# Fitting an antibody to the SMARCA2 bromodomain

The starting design is an antibody Fv modelled against the bromodomain of human SMARCA2, a SWI/SNF chromatin-remodelling protein.

Target: PNPPKLTKQMNAIIDTVINYKDRCNVEKVPSNSQLEIEGNSSGRQLSEVFIQLPSRKELPEYYELIRKPVDFKKIKERIRNHKYRSLGDLEKDVMLLCHNAQTFNLEGSQIYEDSIVLQSVFKSARQKI

Starting design: VH: QVQLQESGPGLVKPSETLSLTCTVSGFSVSRSALHWVRQAPGKGLEWLGVILIDGNTYYNTPFTSRLTISVDTSKNQFSLKLSSVTAADTAVYYCARAQDNGLLHWGQGTLVTVSS VL: EIVLTQSPDFQSVTPKEKVTITCRASQSVLGLLHWYQQKPDQSPKLLIKHASELLSGIPSRFSGSGSGTDFTLTINSLEAEDAATYYCQQRFSTPWTFGQGTKLEIK

Co-folded model of the target and the binder:
């Protein structure tokens, strides 16, 4: 098992990445006013599409292209089970998650662009620890 | 060979709408993020906005109420409309395509003058 | 909105000298900052992406460094064709703003 301090650091970093919201990207008024009473002040959580990958049944072509699938749900599981020996090991999986998104999705898609930002958010959160 | 070319009126009257079209070749407008950038005479570059592949648009803060970026896939074109123009909107307007995580391909730019 | 402030606004430089241009962001842009070169009457040209990654075909005398709020573009041995205006741009958060520009002229 890892030291408790290391596990706490990993969870702090991952929670920062998972909870990151891009407030500037949501200041534009949505077309459905019933969903925005005072405007969208909460921001858009960039990680949402990366929490759990679609299943092999839902998106088989993903698994034909991506050899080492990983999502944030799996990363959090690996933290709980002490599978990472260092912050560097955690970083490798987060970068893999983002690289997989950049491999499967076209540059210029929202998912691709969000993955670029999340990579940087991770690196910044790690540097602050 | 990737090319972008801006077109539209070179002169627009104050309070009217500036309308520009970017005609592209060598790629499909439906498969790239597409940007507009302008440069007032003797001044620096000003990012106006982007339309992503998904159709999501993001505009620079001063332009959120006046700017529309749209795509016409059938003509392989994308466009800019800027309403309620003033002399401050006089600039060279560039269309640009994002590639390699930056604005890699640019049009030659077209001068639009706002004058009575 | 993230404001990018470049220094200097203008610099007259001698060929073969080292030139340093800085870009300071009003808040962290992490490493998501690009550098562009614009020669007179031309469209901008992407030089460096993500602070330090040189684009293909860009001479090795160009380099970039920095993260967070402070970034530097360096030209290690200035050539005559490097006379141009240089812009930083952040792509961390929309709007993806440019700095005000730094104009380099040859003495």
């Amino acid at each position: 098992p890892n030291p408790p301090k290391l596990t706490k650091q990993m969870n702090a970093i991952i929670d920062t990445v998972i909870n990151y919201k891009d407030r500037c990207n949501v200041e534009k008024v949505p077309s459905n006013s019933q969903l925005e009473i005072e405007g969208n002040s909460s921001g858009r959580q960039l990680s949402e599409v990366f929490i759990q990958l679609p299943s092999r049944k839902e998106l088989p072509e993903y698994y034909e292209l991506i050899r080492k699938p990983v999502d944030f749900k799996k990363i959090k599981e690996r933290i709980r089970n002490h599978k990472y020996r260092s912050l560097g090991d955690l970083e490798k999986d987060v970068m893999l998650l983002c690289h997989n998104a950049q491999t499967f999705n076209l540059e210029g898609s929202q998912i691709y662009e969000d993955s670029i930002v999340l990579q940087s958010v991770f690196k910044s959160a790690r540097q602050k620890i | 060979q990737v090319q972008l070319q801006e077109s539209g009126p070179g002169l627009v009257k104050p309070s009217e709408t500036l309308s520009l079209t970017c005609t592209v070749s060598g790629f499909s407008v439906s498969r790239s993020a597409l940007h507009w950038v302008r440069q007032a005479p003797g001044k620096g570059l000003e990012w106006l906005g982007v339309i992503l592949i998904d159709g999501n648009t993001y505009y620079n803060t001063p332009f959120t109420s006046r700017l529309t970026i749209s795509v016409d896939t059938s003509k392989n074109q994308f466009s800019l409309k800027l309403s309620s123009v003033t002399a401050a909107d006089t600039a060279v307007y560039y269309c640009a395509r994002a590639q390699d995580n930056g604005l890699l391909h640019w049009g030659q730019g077209t001068l639009v003058t706002v004058s009575s | 909105e993230i404001v990018l402030t470049q220094s200097p606004d203008f610099q007259s430089v001698t060929p073969k000298e080292k030139v340093t241009i800085t870009c300071r962001a009003s808040q962290s842009v992490l490493g998501l900052l690009h550098w562009y070169q614009q020669k007179p009457d031309q469209s901008p040209k992407l030089l460096i992406k993500h602070a330090s990654e040189l684009l293909s075909g860009i001479p090795s005398r160009f380099s970039g460094s920095g993260s967070g709020t402070d970034f530097t573009l360096t030209i290690n041995s200035l050539e005559a064709e490097d006379a141009a205006t240089y812009y930083c741009q952040q792509r961390f958060s929309t709007p993806w703003t440019f700095g005000q520009g730094t104009k380099l002229e040859i003495k």

All structures and binding effects here are model predictions, so experiments might show something different. Numbering is sequential along each chain. Antibody residues are labelled VH or VL, and unlabelled residues are the target's.

VH covers the target's Leu106–Gly108 loop and nearby Gln110, making several backbone hydrogen bonds. VL lies along the adjoining helix, where VL Arg91 forms a salt bridge with Glu113, and VL Leu30, VL Leu32 and VL Phe92 cover a patch comprising Val117, Ser120 and Val121. Each variant is made from, and compared with, the baseline: the best design so far.

## VL R91N and T94H

What happens when CDR-L3 takes asparagine and histidine?

Prediction: Binding is far weaker, and the model cannot place the antibody reliably. VL Arg91 pairs with Glu113 and rests on Ile116 in the baseline, whereas VL Thr94 only grazes Cys24. Losing the salt bridge is a plausible cause, though the edits are not separated.

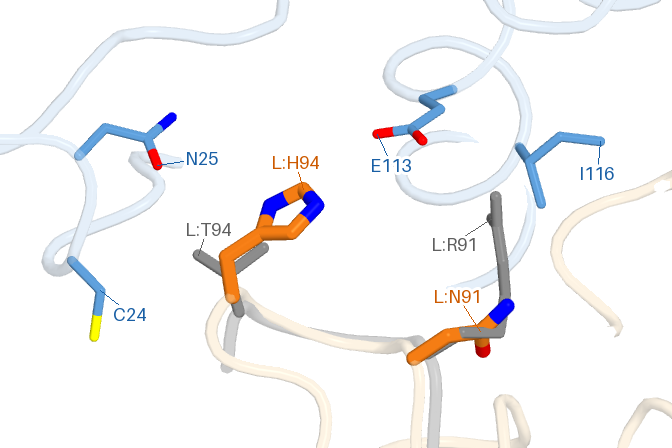
VL R91N and T94H near Cys24, Glu113 and Ile116, with old side chains gray, new ones orange and target residues blue. The close-ups each come from a single predicted structure, whose polar contacts are dashed; some don't hold up in repeat predictions, and the text doesn't count them.

## VL L30A and F92V

How do smaller side chains fare in CDR-L1 and CDR-L3?

Prediction: Much weaker binding is expected. VL Ala30 keeps Ser120 but loses Val121, and VL Val92 merely brushes Tyr20 and Val117, where phenylalanine packs. The pair probably leaves this hydrophobic patch underfilled.

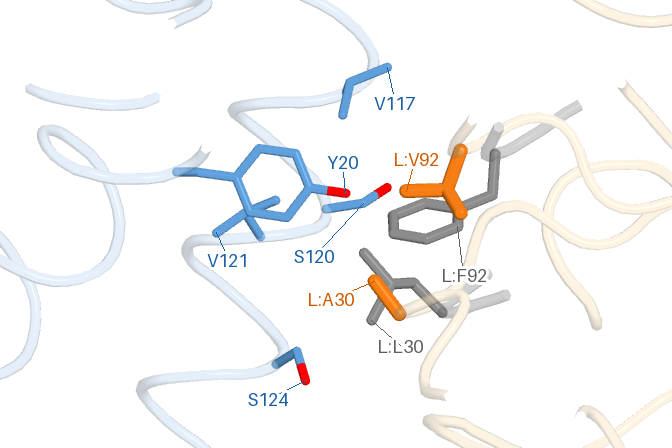
VL L30A and F92V near Tyr20, Val117 and Val121.

## VL L30V and T94S

What if these CDR-L1 and CDR-L3 residues each lose one carbon?

Prediction: Binding is far weaker, with no dependable placement. Valine may be too short to reproduce VL Leu30's packing against Ser120 and Val121, but the serine could also contribute.

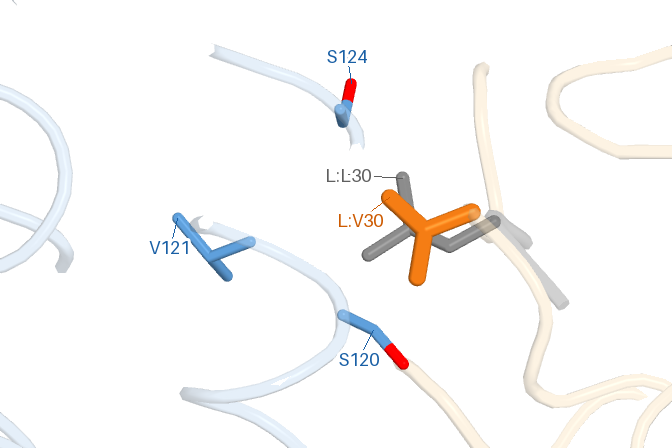
VL L30V near Ser120, Val121 and Ser124.

## VL F92R and T94S

What do arginine and serine do in CDR-L3?

Prediction: They leave modelled binding far weaker and the arrangement uncertain. A charged side chain probably suits Tyr20 and Val117 less well than the ring of VL Phe92.

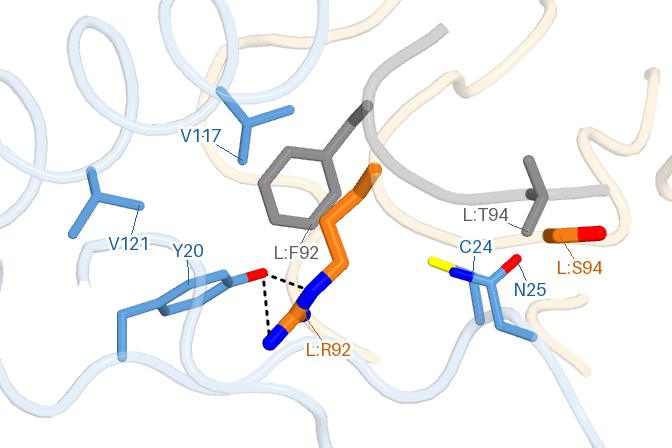
VL F92R and T94S near Tyr20, Cys24 and Val117.

## VH D54L and N101L, VL R91S

What follows from leucines in CDR-H2 and CDR-H3, plus serine in CDR-L3?

Prediction: Binding weakens sharply, and no reliable complex emerges. The original residues bond to Gln110's backbone, Glu107 and Glu113 respectively, so several polar anchors may be disturbed together.

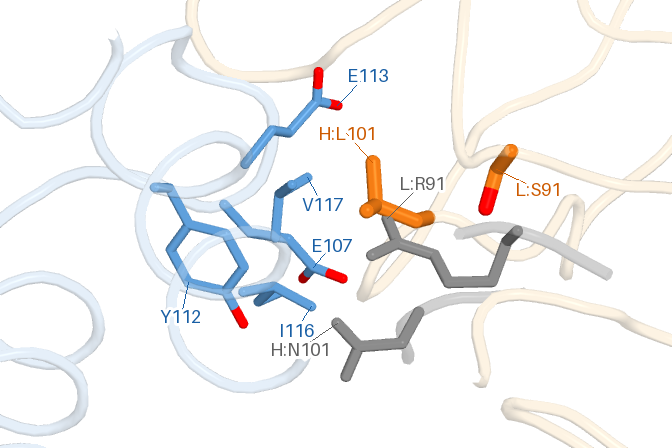
VH N101L and VL R91S near Glu107, Glu113 and Ile116.

## VH D54Y, VL F92Y and T94Y

How do three tyrosines across CDR-H2 and CDR-L3 fare?

Prediction: Computed binding is far weaker. The rings might crowd the original contacts around Gln110, Tyr20 and Cys24, but the structure is too uncertain to tell.

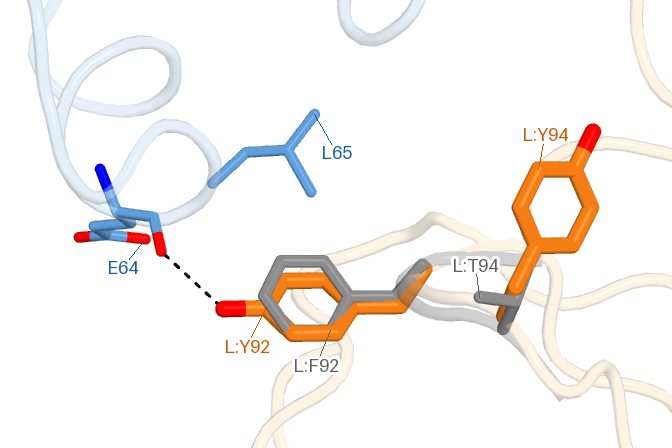
VL F92Y and T94Y near Glu64 and Leu65, with the baseline antibody overlaid on the variant's pose.

## VH T57K and A98I

What do longer side chains bring to CDR-H2 and CDR-H3?

Prediction: Binding is stronger, and this variant becomes the baseline. VH Lys57 lies against Glu27 and forms a backbone hydrogen bond with it, where threonine has no steady contact. VH Ile98 packs against Glu107, which alanine scarcely reaches. Either gain could be responsible.

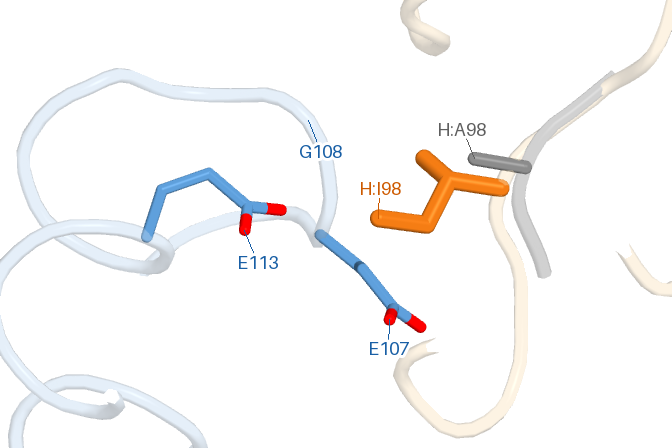
VH A98I near Glu107, Gly108 and Glu113.

## VH K57T and I98L

What if threonine returns while isoleucine becomes leucine?

Prediction: Slightly weaker binding is expected. VH Leu98 still meets Glu107, but VH Thr57 loses Glu27, and CDR-H2 packs less around Ser109 and Gln110. New hydrogen bonds to Asn25 and Asp22 may partly compensate.

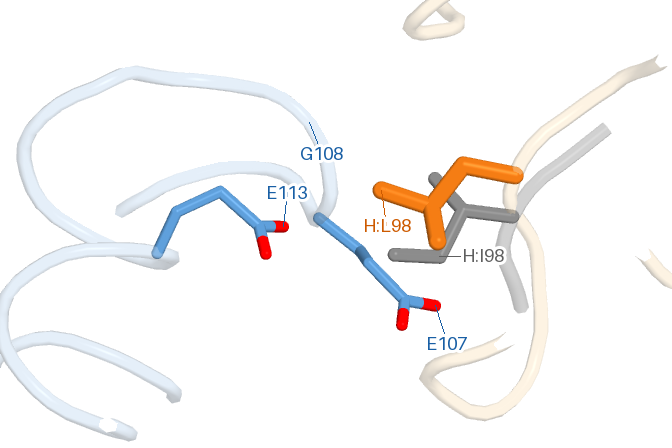
VH I98L near Glu107, Gly108 and Glu113.

## VH N56K, VL G31F

How do lysine in CDR-H2 and phenylalanine in CDR-L1 affect binding?

Prediction: It is stronger, and both edits join the baseline. VH Lys56 trades a hydrogen bond with Gln110 for packing against Glu27. Where glycine has no lasting contact, VL Phe31 meets Lys123 and Ser124, and its backbone bonds to Ser120. Framework VL Ser67 also bonds to Gln127, so wider coverage of the helix plausibly helps.

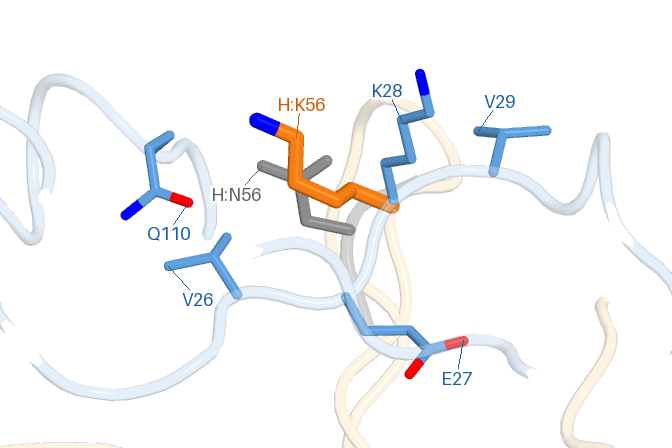
VH N56K near Glu27, Lys28 and Gln110.

## VH G55L, Q99H and N101Y

What comes of leucine in CDR-H2 and two rings in CDR-H3?

Prediction: Modelled binding is weaker. VH Tyr101 reaches Gln102, Tyr112 and Ile116 and keeps the backbone bond to Glu107, but loses asparagine's side-chain bond there. The other two positions still make little or no contact. The contacts do not clearly explain the decline.

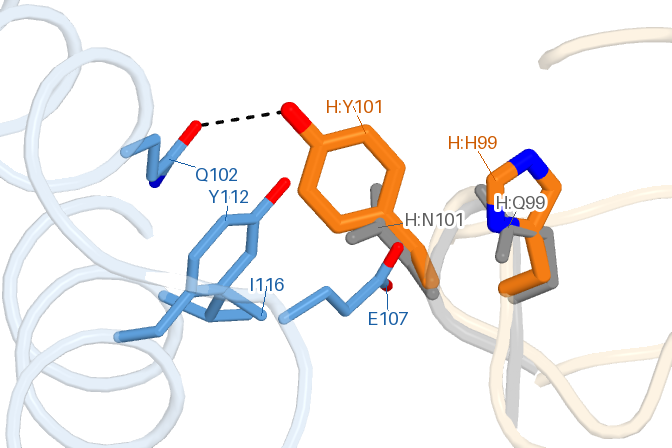
VH N101Y and Q99H near Gln102, Glu107 and Tyr112.

## VH Q99K, VL P95S

What if CDR-H3 gains a lysine and CDR-L3 loses its proline?

Prediction: Binding is about the same, so the baseline stays. Like glutamine, VH Lys99 only skims Glu107, while VL Ser95 gains just a faint contact with Asn25. Both seem peripheral.

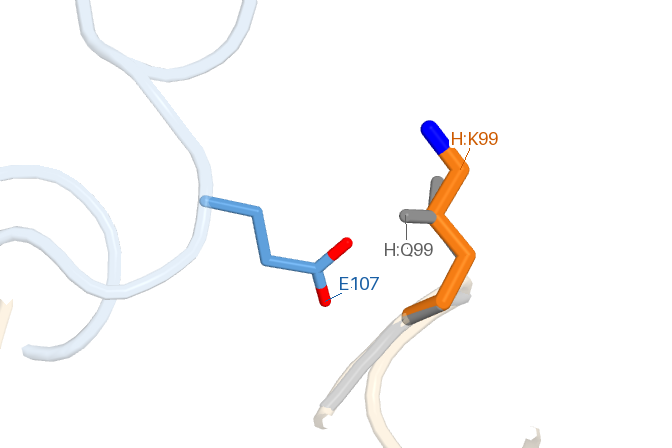
VH Q99K near Glu107.

## VH K56G and K57M, VL H50F

What results from replacing these CDR-H2 lysines and a CDR-L2 histidine?

Prediction: Binding hardly changes, and the edits are not kept. VH Gly56 loosens contact with Glu27, while VH Met57 gains a backbone bond to it and packs against Pro30. VL Phe50 sits more fully on Ile116. Gains and losses may cancel.

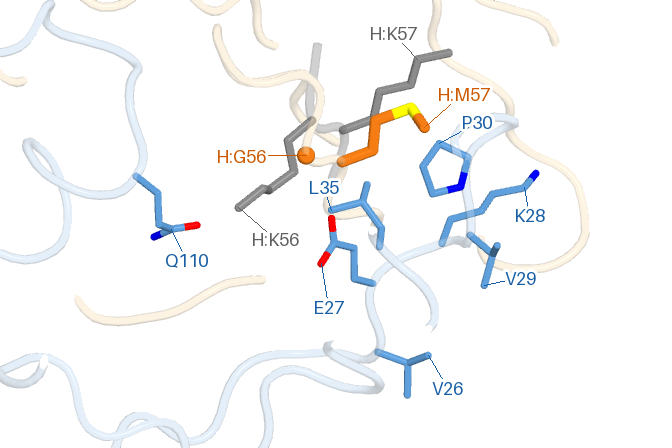
VH K57M and K56G near Glu27, Pro30 and Leu35.

## VH D54E and Q99K, VL P95S

What if a longer acid in CDR-H2 accompanies the earlier CDR3 pair?

Prediction: Stronger binding is expected, and all three edits enter the baseline. VH Asp54 has by now lost steady contact, whereas VH Glu54 packs against Ser109 and Gln110 and restores the bond to Gln110's backbone. The other two edits are neutral as a pair, which points to glutamate's extra reach.

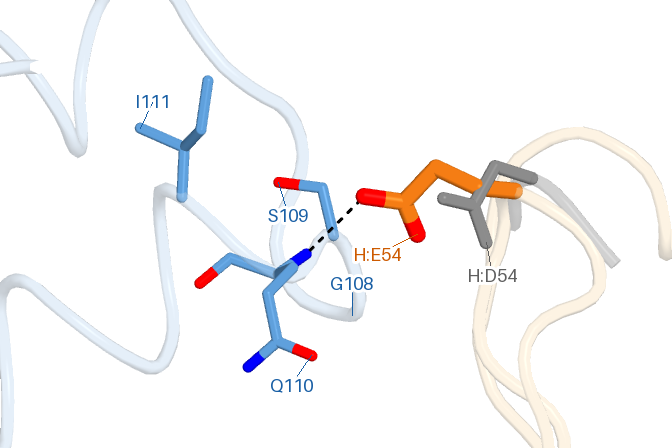
VH D54E near Ser109 and Gln110.

## VH I53H and K99N

How do histidine in CDR-H2 and asparagine in CDR-H3 fare?

Prediction: Binding is far weaker. VH His53 keeps the backbone bond to Gly108 but no longer packs against it, while VH Asn99 remains marginal. Isoleucine may fit this loop better, though such a small contact change hardly explains the size of the drop.

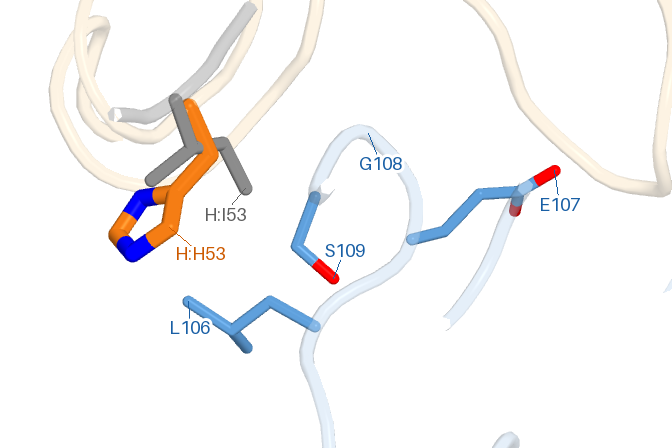
VH I53H near Leu106, Gly108 and Ser109.

## VH A33S and N101S

What do serines do in CDR-H1 and CDR-H3?

Prediction: Computed binding is essentially unchanged, and the baseline stands. VH Ser33 still rests on Gly108, and VH Ser101 retains the backbone bond to Glu107, which apparently does not require asparagine.

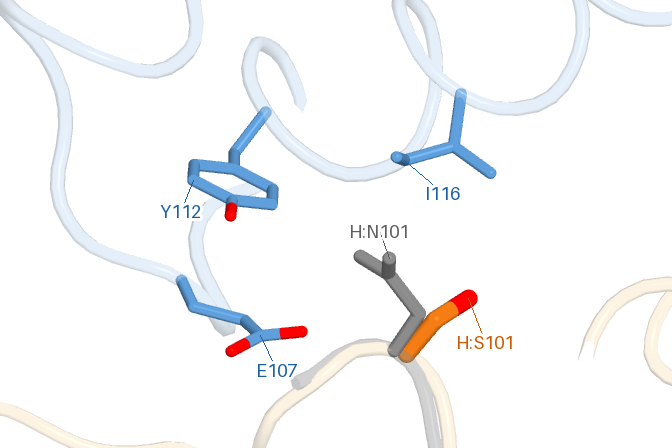
VH N101S near Glu107, Tyr112 and Ile116.

## VH D100K, VL L30Q and L32Y

What if a CDR-H3 charge reverses while two CDR-L1 leucines become more polar?

Prediction: Binding is much weaker, with no trustworthy placement. Lysine would remove the like-charge pairing of VH Asp100 with Glu107, but any benefit may be outweighed by disturbed leucine packing at Val117, Ser120 and Val121.

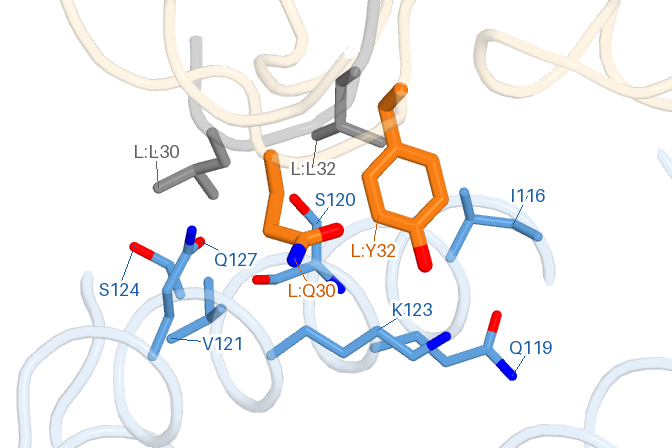
VL L30Q and L32Y near Ile116, Ser120 and Val121.

## The resulting design

The best design carries VH D54E, N56K, T57K, A98I and Q99K with VL G31F and P95S. Its predicted binding is far stronger than the start's, and its interface is modelled with confidence.

Final design: VH: QVQLQESGPGLVKPSETLSLTCTVSGFSVSRSALHWVRQAPGKGLEWLGVILIEGKKYYNTPFTSRLTISVDTSKNQFSLKLSSVTAADTAVYYCARIKDNGLLHWGQGTLVTVSS VL: EIVLTQSPDFQSVTPKEKVTITCRASQSVLFLLHWYQQKPDQSPKLLIKHASELLSGIPSRFSGSGSGTDFTLTINSLEAEDAATYYCQQRFSTSWTFGQGTKLEIK

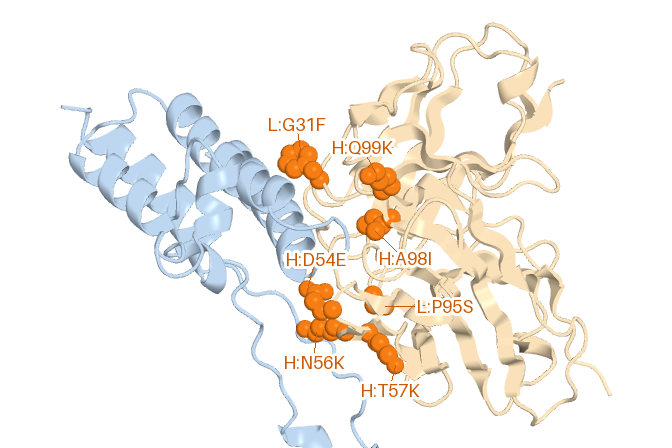
The final complex, with the target pale blue, the antibody pale orange and changed side chains as orange spheres.

## What this target wants

At the target's Leu106–Gln110 stretch, the predictions favor aliphatic packing from VH Ile53 and VH Ile98, the reach of VH Glu54, and CDR-H3 backbone bonds to Glu107. Along the helix, they favor positive VL Arg91 opposite Glu113 and substantial hydrophobic side chains: VL Leu30, VL Phe31 and VL Leu32, with VL Phe92 against nearby Tyr20. VH positions 56, 57 and 99 appear more tolerant, and serine is accommodated at VH 33 and 101.

The predictions disfavor shrinking the VL hydrophobic patch, making it more polar, or removing VL Arg91. Extra contacts alone do not ensure stronger predicted binding. Because the edits come in groups, most of these single-position preferences remain inferences.